Our starting design is a nanobody, modelled with its framework face and its CDR2 and CDR3 loops against a mostly looped surface of the target, a DUF5675 domain-containing protein from Pseudodesulfovibrio.

Here is the target: MLKKVELMRVEQGDEGTFGVLRLEGRAYCVTLEPPDRDNMANMSCIPAGHYMCRLVESPRFGRTFEVMNVPGRSHILLHPGNVVGDTRGCVLLGREFGRLRGDRAVLNSGKTFAGFLEQCGDVNEFAFMVTNAYEE

And here is the nanobody: QVQLQESGGGLVQPGGSLRLSCIASGRVSDIIGYGWFRQVPGKERTFVSGINFVKTKTYYVNSVKGRFTISRDRAKNTVYLQMNSLKPEDTAVYYCAAELRGEADLYWGQGTQVTVSS

Predicted starting complex, target first:
Amino acid sequence: MLKKVELMRVEQGDEGTFGVLRLEGRAYCVTLEPPDRDNMANMSCIPAGHYMCRLVESPRFGRTFEVMNVPGRSHILLHPGNVVGDTRGCVLLGREFGRLRGDRAVLNSGKTFAGFLEQCGDVNEFAFMVTNAYEE
Amino acid sequence: QVQLQESGGGLVQPGGSLRLSCIASGRVSDIIGYGWFRQVPGKERTFVSGINFVKTKTYYVNSVKGRFTISRDRAKNTVYLQMNSLKPEDTAVYYCAAELRGEADLYWGQGTQVTVSS
């Protein structure tokens, strides 16, 4: 029964925000978000903090989870994608870090995201904690 | 409501320069920042540069750092993108966007074409 998902961000820079997604304390996959641009809409990763994710139906991505109540933001999803250009603030899930055409990336994102949805099963929501492990 | 109007696009040779302008009207006092985005046909808009009035910061995607400069004229409600050392890869439609206090969605201009070709 999935109740808690953690996004542990381990690297922040101009190429992106890189992290590890943990499901009930176990490392599951890696993540990519935009660089931290102070929560500017469509430009930035979201602030670190405690959120709830709820199951939604995205016209573009189908069944996915939306991060609720992000200050000044809407439609922040967990979804497939490989490079920062594939997101304006959403969290991209992938099997491993790598590079695509010179850009830092998460790889095998489609299969990894499908596997994440399988881990969720019938869960309609979970706690989502975002931590900047590079900060003290 | 905020309305945005871009100008300053055009055809330029590699190595050349252009200055894009974006004039805002309407609820301009609620604007907390601007962004410039660009779009190549068949692809989604991608971030180029932003300016945050609250934090007094500017942001750039790596491919334009050192070549592009975002600035604003508060009195004229205008944001600029000075684009130097232009490359063919910079060819795109450039869009101005405004972020308003308390609103999650950006307001967008109609775009201006920049073409870098010899």

Numbering is sequential along each chain, with no antibody scheme. Every structure and binding effect here is a model's prediction, and none is an experimental finding.

From the binder's framework, F37 and F47 rest against the target's M43, while E44 and K65 form salt bridges with the target's R60 and D14. In CDR2, N52 meets the target's M40, and K55, K57 and Y59 gather around its D38. CDR3 lies along the target's A41, N42, R73 and S74. This design is the current lead as we begin.

The first mutant, I to T at position 51 with L to K at position 106, is worth a look because it is predicted to impair binding severely. The binder's I51 grazes the target's M40, and L106 lies against A41 and N42. Both nonpolar side chains turn polar, one of them charged, and the model cannot place the mutant reliably. Either replacement could be responsible.

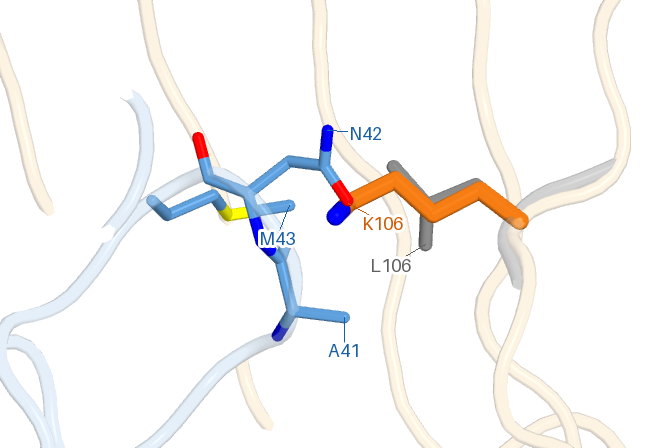
L to K at 106, overlaid on the earlier pose near target A41, N42 and M43, with old side chains gray, new ones orange and target residues blue. Each close-up shows one of several predicted models, with close polar atoms joined by dashes; the discussion ignores those that don't recur across predictions.

Introduced into this binder, Y to E at position 59 and L to N at position 106 are a large predicted setback. Y59 leans on the target's R37 and D38 and hydrogen-bonds to D38. Glutamate removes the ring and could repel that aspartate, while asparagine offers A41 and N42 less nonpolar surface. No dependable pose emerges to test either idea.

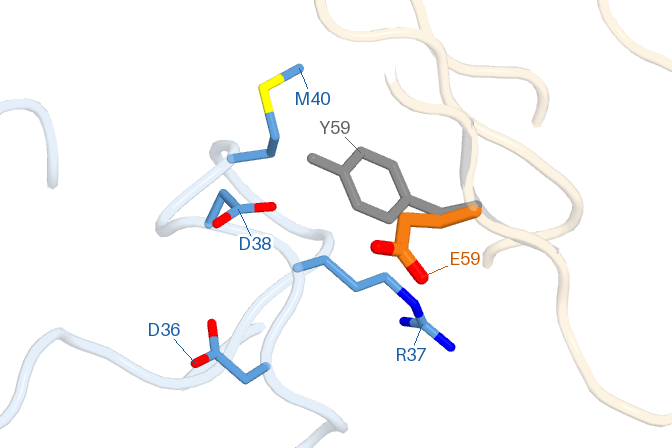
Y to E at 59, overlaid on the earlier pose near target R37 and D38.

My guess, going by the model, is that Y to F at position 59 with A to R at position 104 greatly weakens binding. Phenylalanine lacks the hydroxyl that can bond to the target's D38. Arginine brings bulk and positive charge where alanine sits against the target's R73 and S74. Both are plausible costs, though the mutant's placement is uncertain.

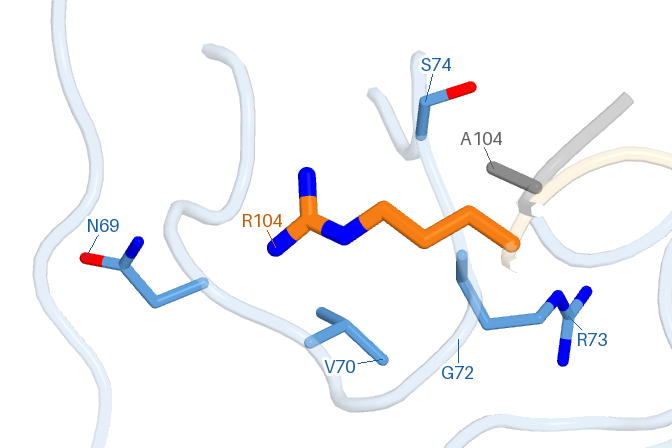
A to R at 104, near target G72, R73 and S74.

Through E to V at position 103, A to G at 104 and L to Q at 106, the binder is modified again, and its predicted affinity rises. Position 103 still only brushes the target's G72. Glycine keeps light contact with R73 and S74, and glutamine takes over leucine's place against A41 and N42. The binder's F37 loses its contact with M43. These contacts don't explain the gain, but all three replacements enter the current lead.

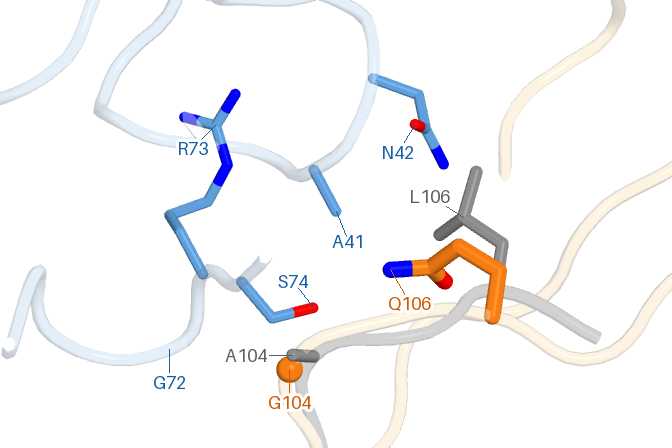
A to G at 104 and L to Q at 106, with target A41, N42, R73 and S74.

G to P at position 35 with N to M at position 52 deserves a look, because in the model it sharply impairs binding. G35, in CDR1, just reaches the target's M43, and N52 rests on M40. Proline restricts the backbone, and methionine replaces a short amide with a longer, nonpolar chain. Without a trustworthy pose, we cannot separate their effects.

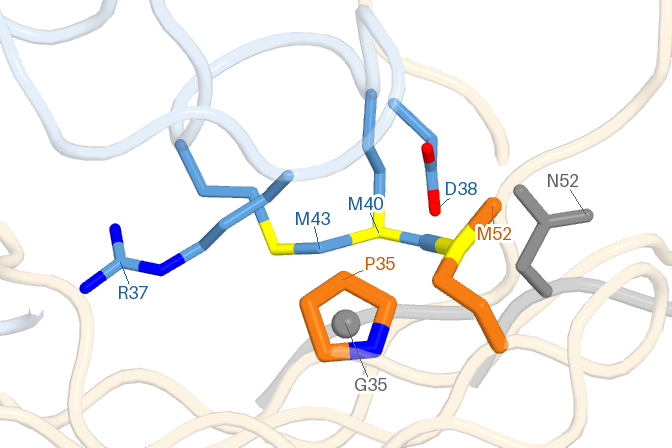
N to M at 52 and G to P at 35, near target M40 and M43.

Introduced together, G to E at position 50, E to D at 99 and G to A at 104 are a major setback for computed binding. G50 skims the target's M43, E99 bonds to the backbone of A41, and G104 lies near S74. The mutant has no clear placement. The starting design accommodates alanine at 104, so I suspect more the new charge beside nonpolar M43, though nothing isolates it.

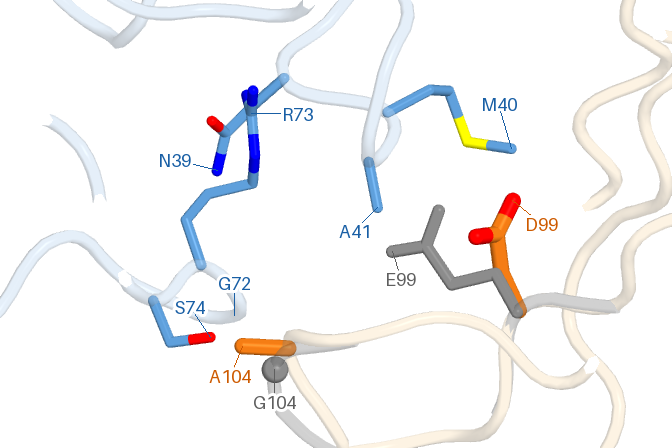
E to D at 99 and G to A at 104, overlaid on the earlier pose near target A41 and S74.

The model's guess is that G to W at position 50 with D to K at position 105 weakens binding drastically. Tryptophan puts a large ring where glycine is already near the target's M43, and lysine reverses a charge at the edge of S74. No reliable complex forms. With glutamate and tryptophan both faring poorly, position 50 may have little room.

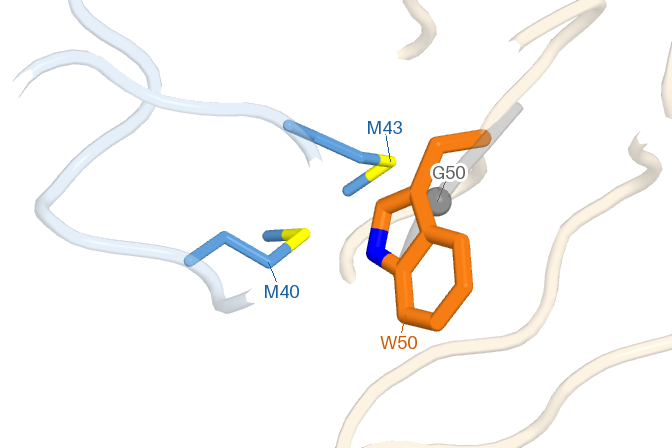
G to W at 50, near target M40 and M43.

With G to W at position 35 and V to H at position 103, predicted affinity falls steeply. The old residues make only glancing contact, with the target's M43 and G72 respectively. Tryptophan might crowd M43 or disturb the nanobody's own fold, but the pose is too uncertain to say, or to clear histidine.

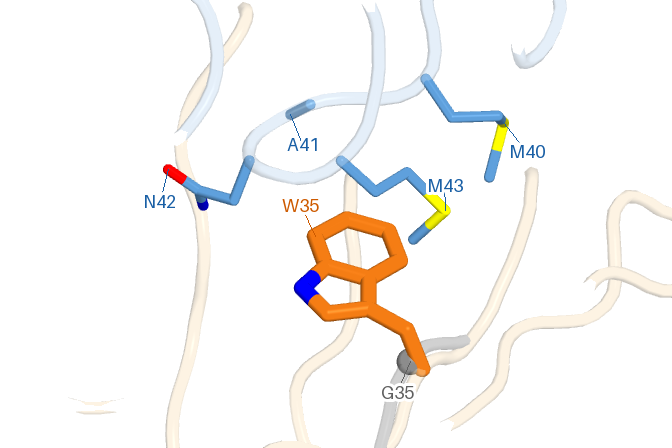
G to W at 35, overlaid on the earlier pose near target M40 and M43.

L to V at position 100 with Q to V at position 106 merits a look, because it is expected to improve binding. Position 100 has no lasting target contact before or after, and V106 sits against A41 and N42 as glutamine does. The gains appear elsewhere: the binder's G104 now hydrogen-bonds to the target's S74, including backbone to backbone, and F37 recovers M43. Perhaps the branched valines help shape CDR3. Both join the current lead.

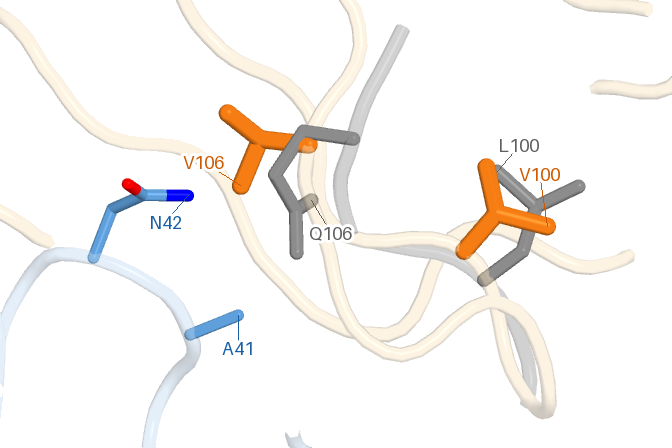
Q to V at 106 and L to V at 100, with target A41 and N42.

In this binder, G to E at position 104 and D to M at position 105 are a heavy predicted setback. In the current lead, G104 bonds to the target's S74 and D105 to N42. Glutamate may disturb that close backbone approach, and methionine cannot bond as aspartate does. The model finds no convincing arrangement.

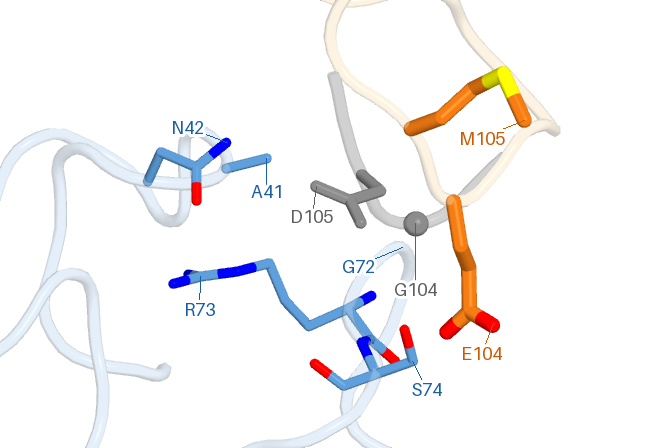
G to E at 104 and D to M at 105, near target N42 and S74.

From the model, I expect Y to F at position 59 with D to L at position 105 to weaken binding greatly. Y59 now touches the target's M40 as well as R37 and D38. The replacements remove groups able to hydrogen-bond to D38 and N42, and the pose becomes unreliable. Phenylalanine has now fared badly with different partners, which suggests the hydroxyl matters.

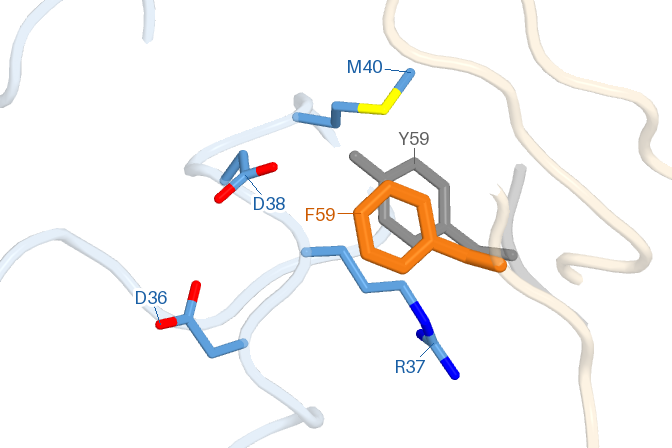
Y to F at 59, near target R37, D38 and M40.

Modified by I to P at position 51 and N to Y at position 52, the binder sees its computed affinity plunge. I51 brushes the target's M40 and N52 lies against it. Proline could distort the strand entering CDR2, and tyrosine could be too bulky, but there is no firm pose to inspect.

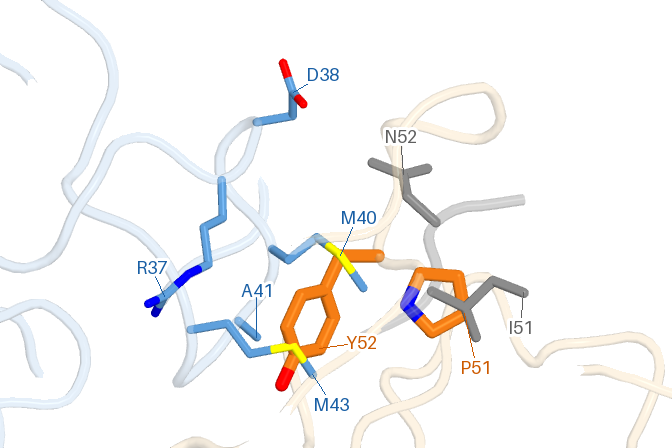
N to Y at 52 and I to P at 51, overlaid on the earlier pose near target D38 and M40.

E to D at position 99 with D to T at position 105 is worth our attention, because it improves predicted binding. The shorter D99 lets go of the target's M40 but keeps the bond to A41's backbone. T105 gives up the bond to N42 and only skims its neighbours, while the backbone of V106 gains a bond to N42. The binder's F37 loses N42, and G104 keeps only its backbone-to-backbone bond with S74. The loop may simply seat better. We carry both replacements into the current lead.

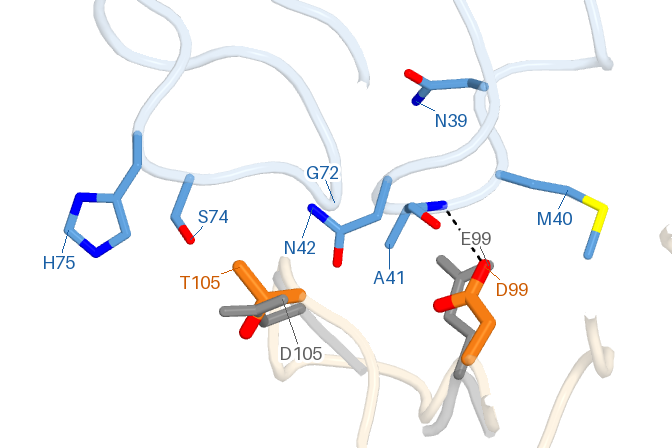
E to D at 99 and D to T at 105, with target M40, A41, N42 and S74.

Introduced next, T to E at position 105 and V to L at position 106 are a setback for modelled binding. E105 turns faint contacts into hydrogen bonds with the target's S74 and H75. L106 keeps valine's contacts and also reaches M43. So the contacts don't explain the loss, and a busier interface need not be a better one.

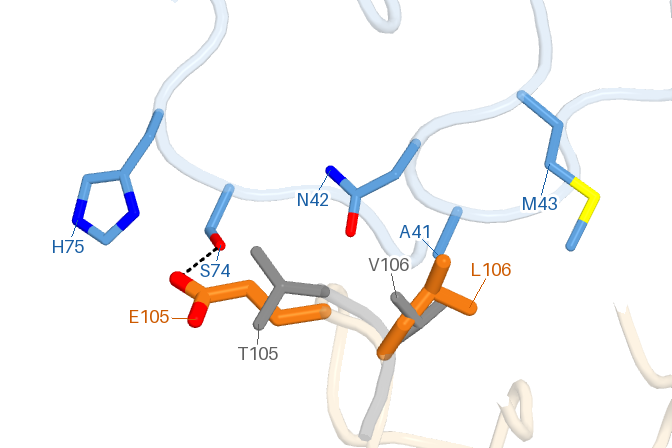
V to L at 106 and T to E at 105, with target N42, M43, S74 and H75.

My reading of the prediction is that G to D at position 35 with Y to R at position 59 weakens binding severely. Aspartate puts a charge near the target's M43. Arginine might pair with D38, but it could repel the target's R37, and it lacks tyrosine's ring. The mutant cannot be positioned with any assurance.

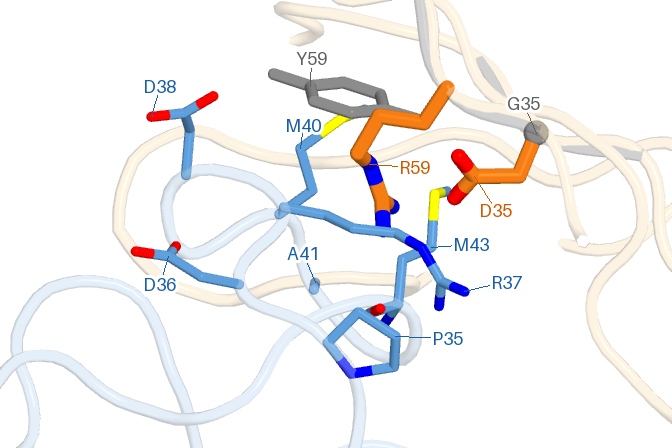
Y to R at 59 and G to D at 35, overlaid on the earlier pose near target R37, D38 and M43.

Through Y to R at position 34, G to P at 35 and I to R at 51, predicted affinity drops a long way. R34 loses tyrosine's light contacts with the target's M40 and M43, while R51 still grazes M40. P35 presses against M43 as the binder's F37 loses it. Proline may displace a useful contact, or the arginines may unsettle the fold.

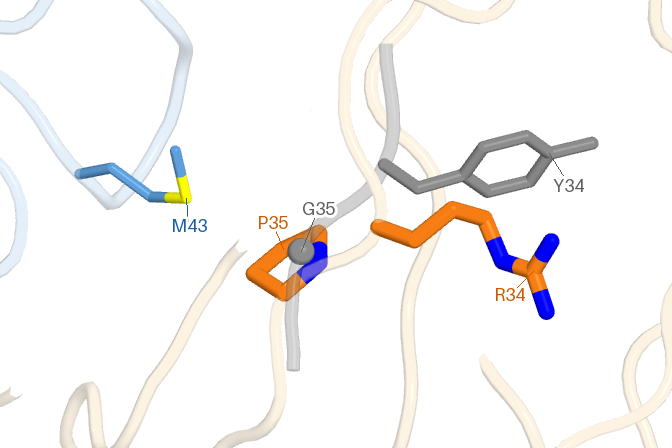
G to P at 35 and Y to R at 34, with target M43.

N to F at position 52 with K to N at position 55 is worth examining, because it is computed to impair binding badly. Phenylalanine enlarges the side chain against the target's M40, and asparagine removes a positive charge beside D38. Again the pose is unresolved. Every larger residue tried at 52 has fared poorly, though always alongside another replacement.

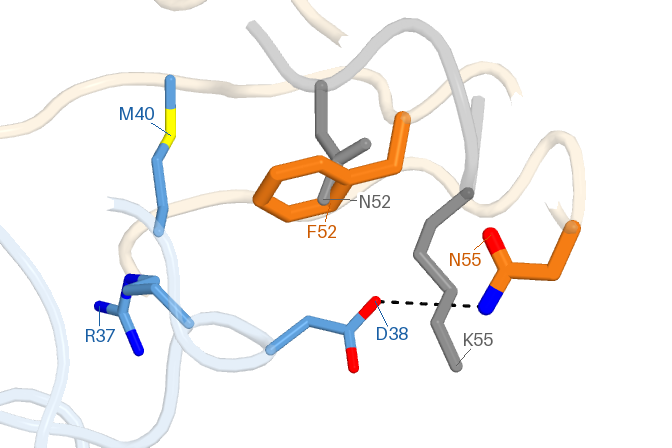
N to F at 52 and K to N at 55, near target D38 and M40.

The current lead is therefore our best design, predicted to bind far better than the start, with a confidently modelled interface. It carries D99, V100, V103, G104, T105 and V106, all in CDR3.

Its sequence is: QVQLQESGGGLVQPGGSLRLSCIASGRVSDIIGYGWFRQVPGKERTFVSGINFVKTKTYYVNSVKGRFTISRDRAKNTVYLQMNSLKPEDTAVYYCAADVRGVGTVYWGQGTQVTVSS

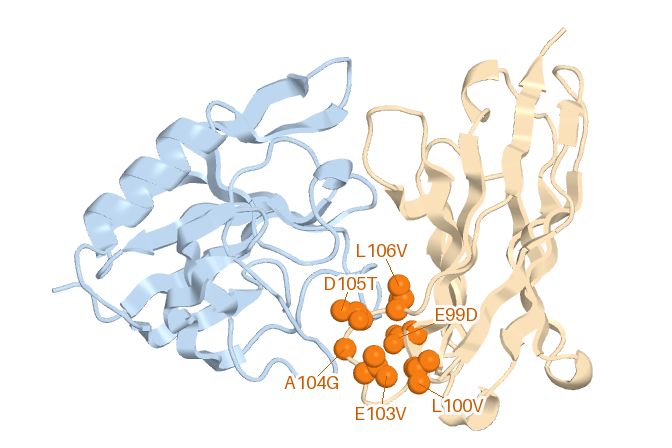
The final complex, with the target pale blue, the binder pale orange and side chains that differ from the start as orange spheres.

So what does this target want? The predictions favor aromatic binder residues, F37 and F47, against its M43, and a tyrosine at 59 to cover R37 and M40 and bond to D38. They retain lysines at 55 and 57 beside D38, a compact N52 against M40, and salt bridges from E44 and K65 to the target's R60 and D14. The binder's W108 rests on the target's R88, although R45 brings a like charge close by.

In CDR3, they favor compact residues and hydrogen bonds involving the backbone: aspartate at 99 for the target's A41, glycine at 104 for S74, threonine at 105, and valine at 106 against A41 and N42. They disfavor side chains added at 35 or 50, replacing I51 or Y59, extra bulk at 52, and long side chains at 104 or 105. Since every mutant combines replacements, these preferences remain inferences about groups of changes.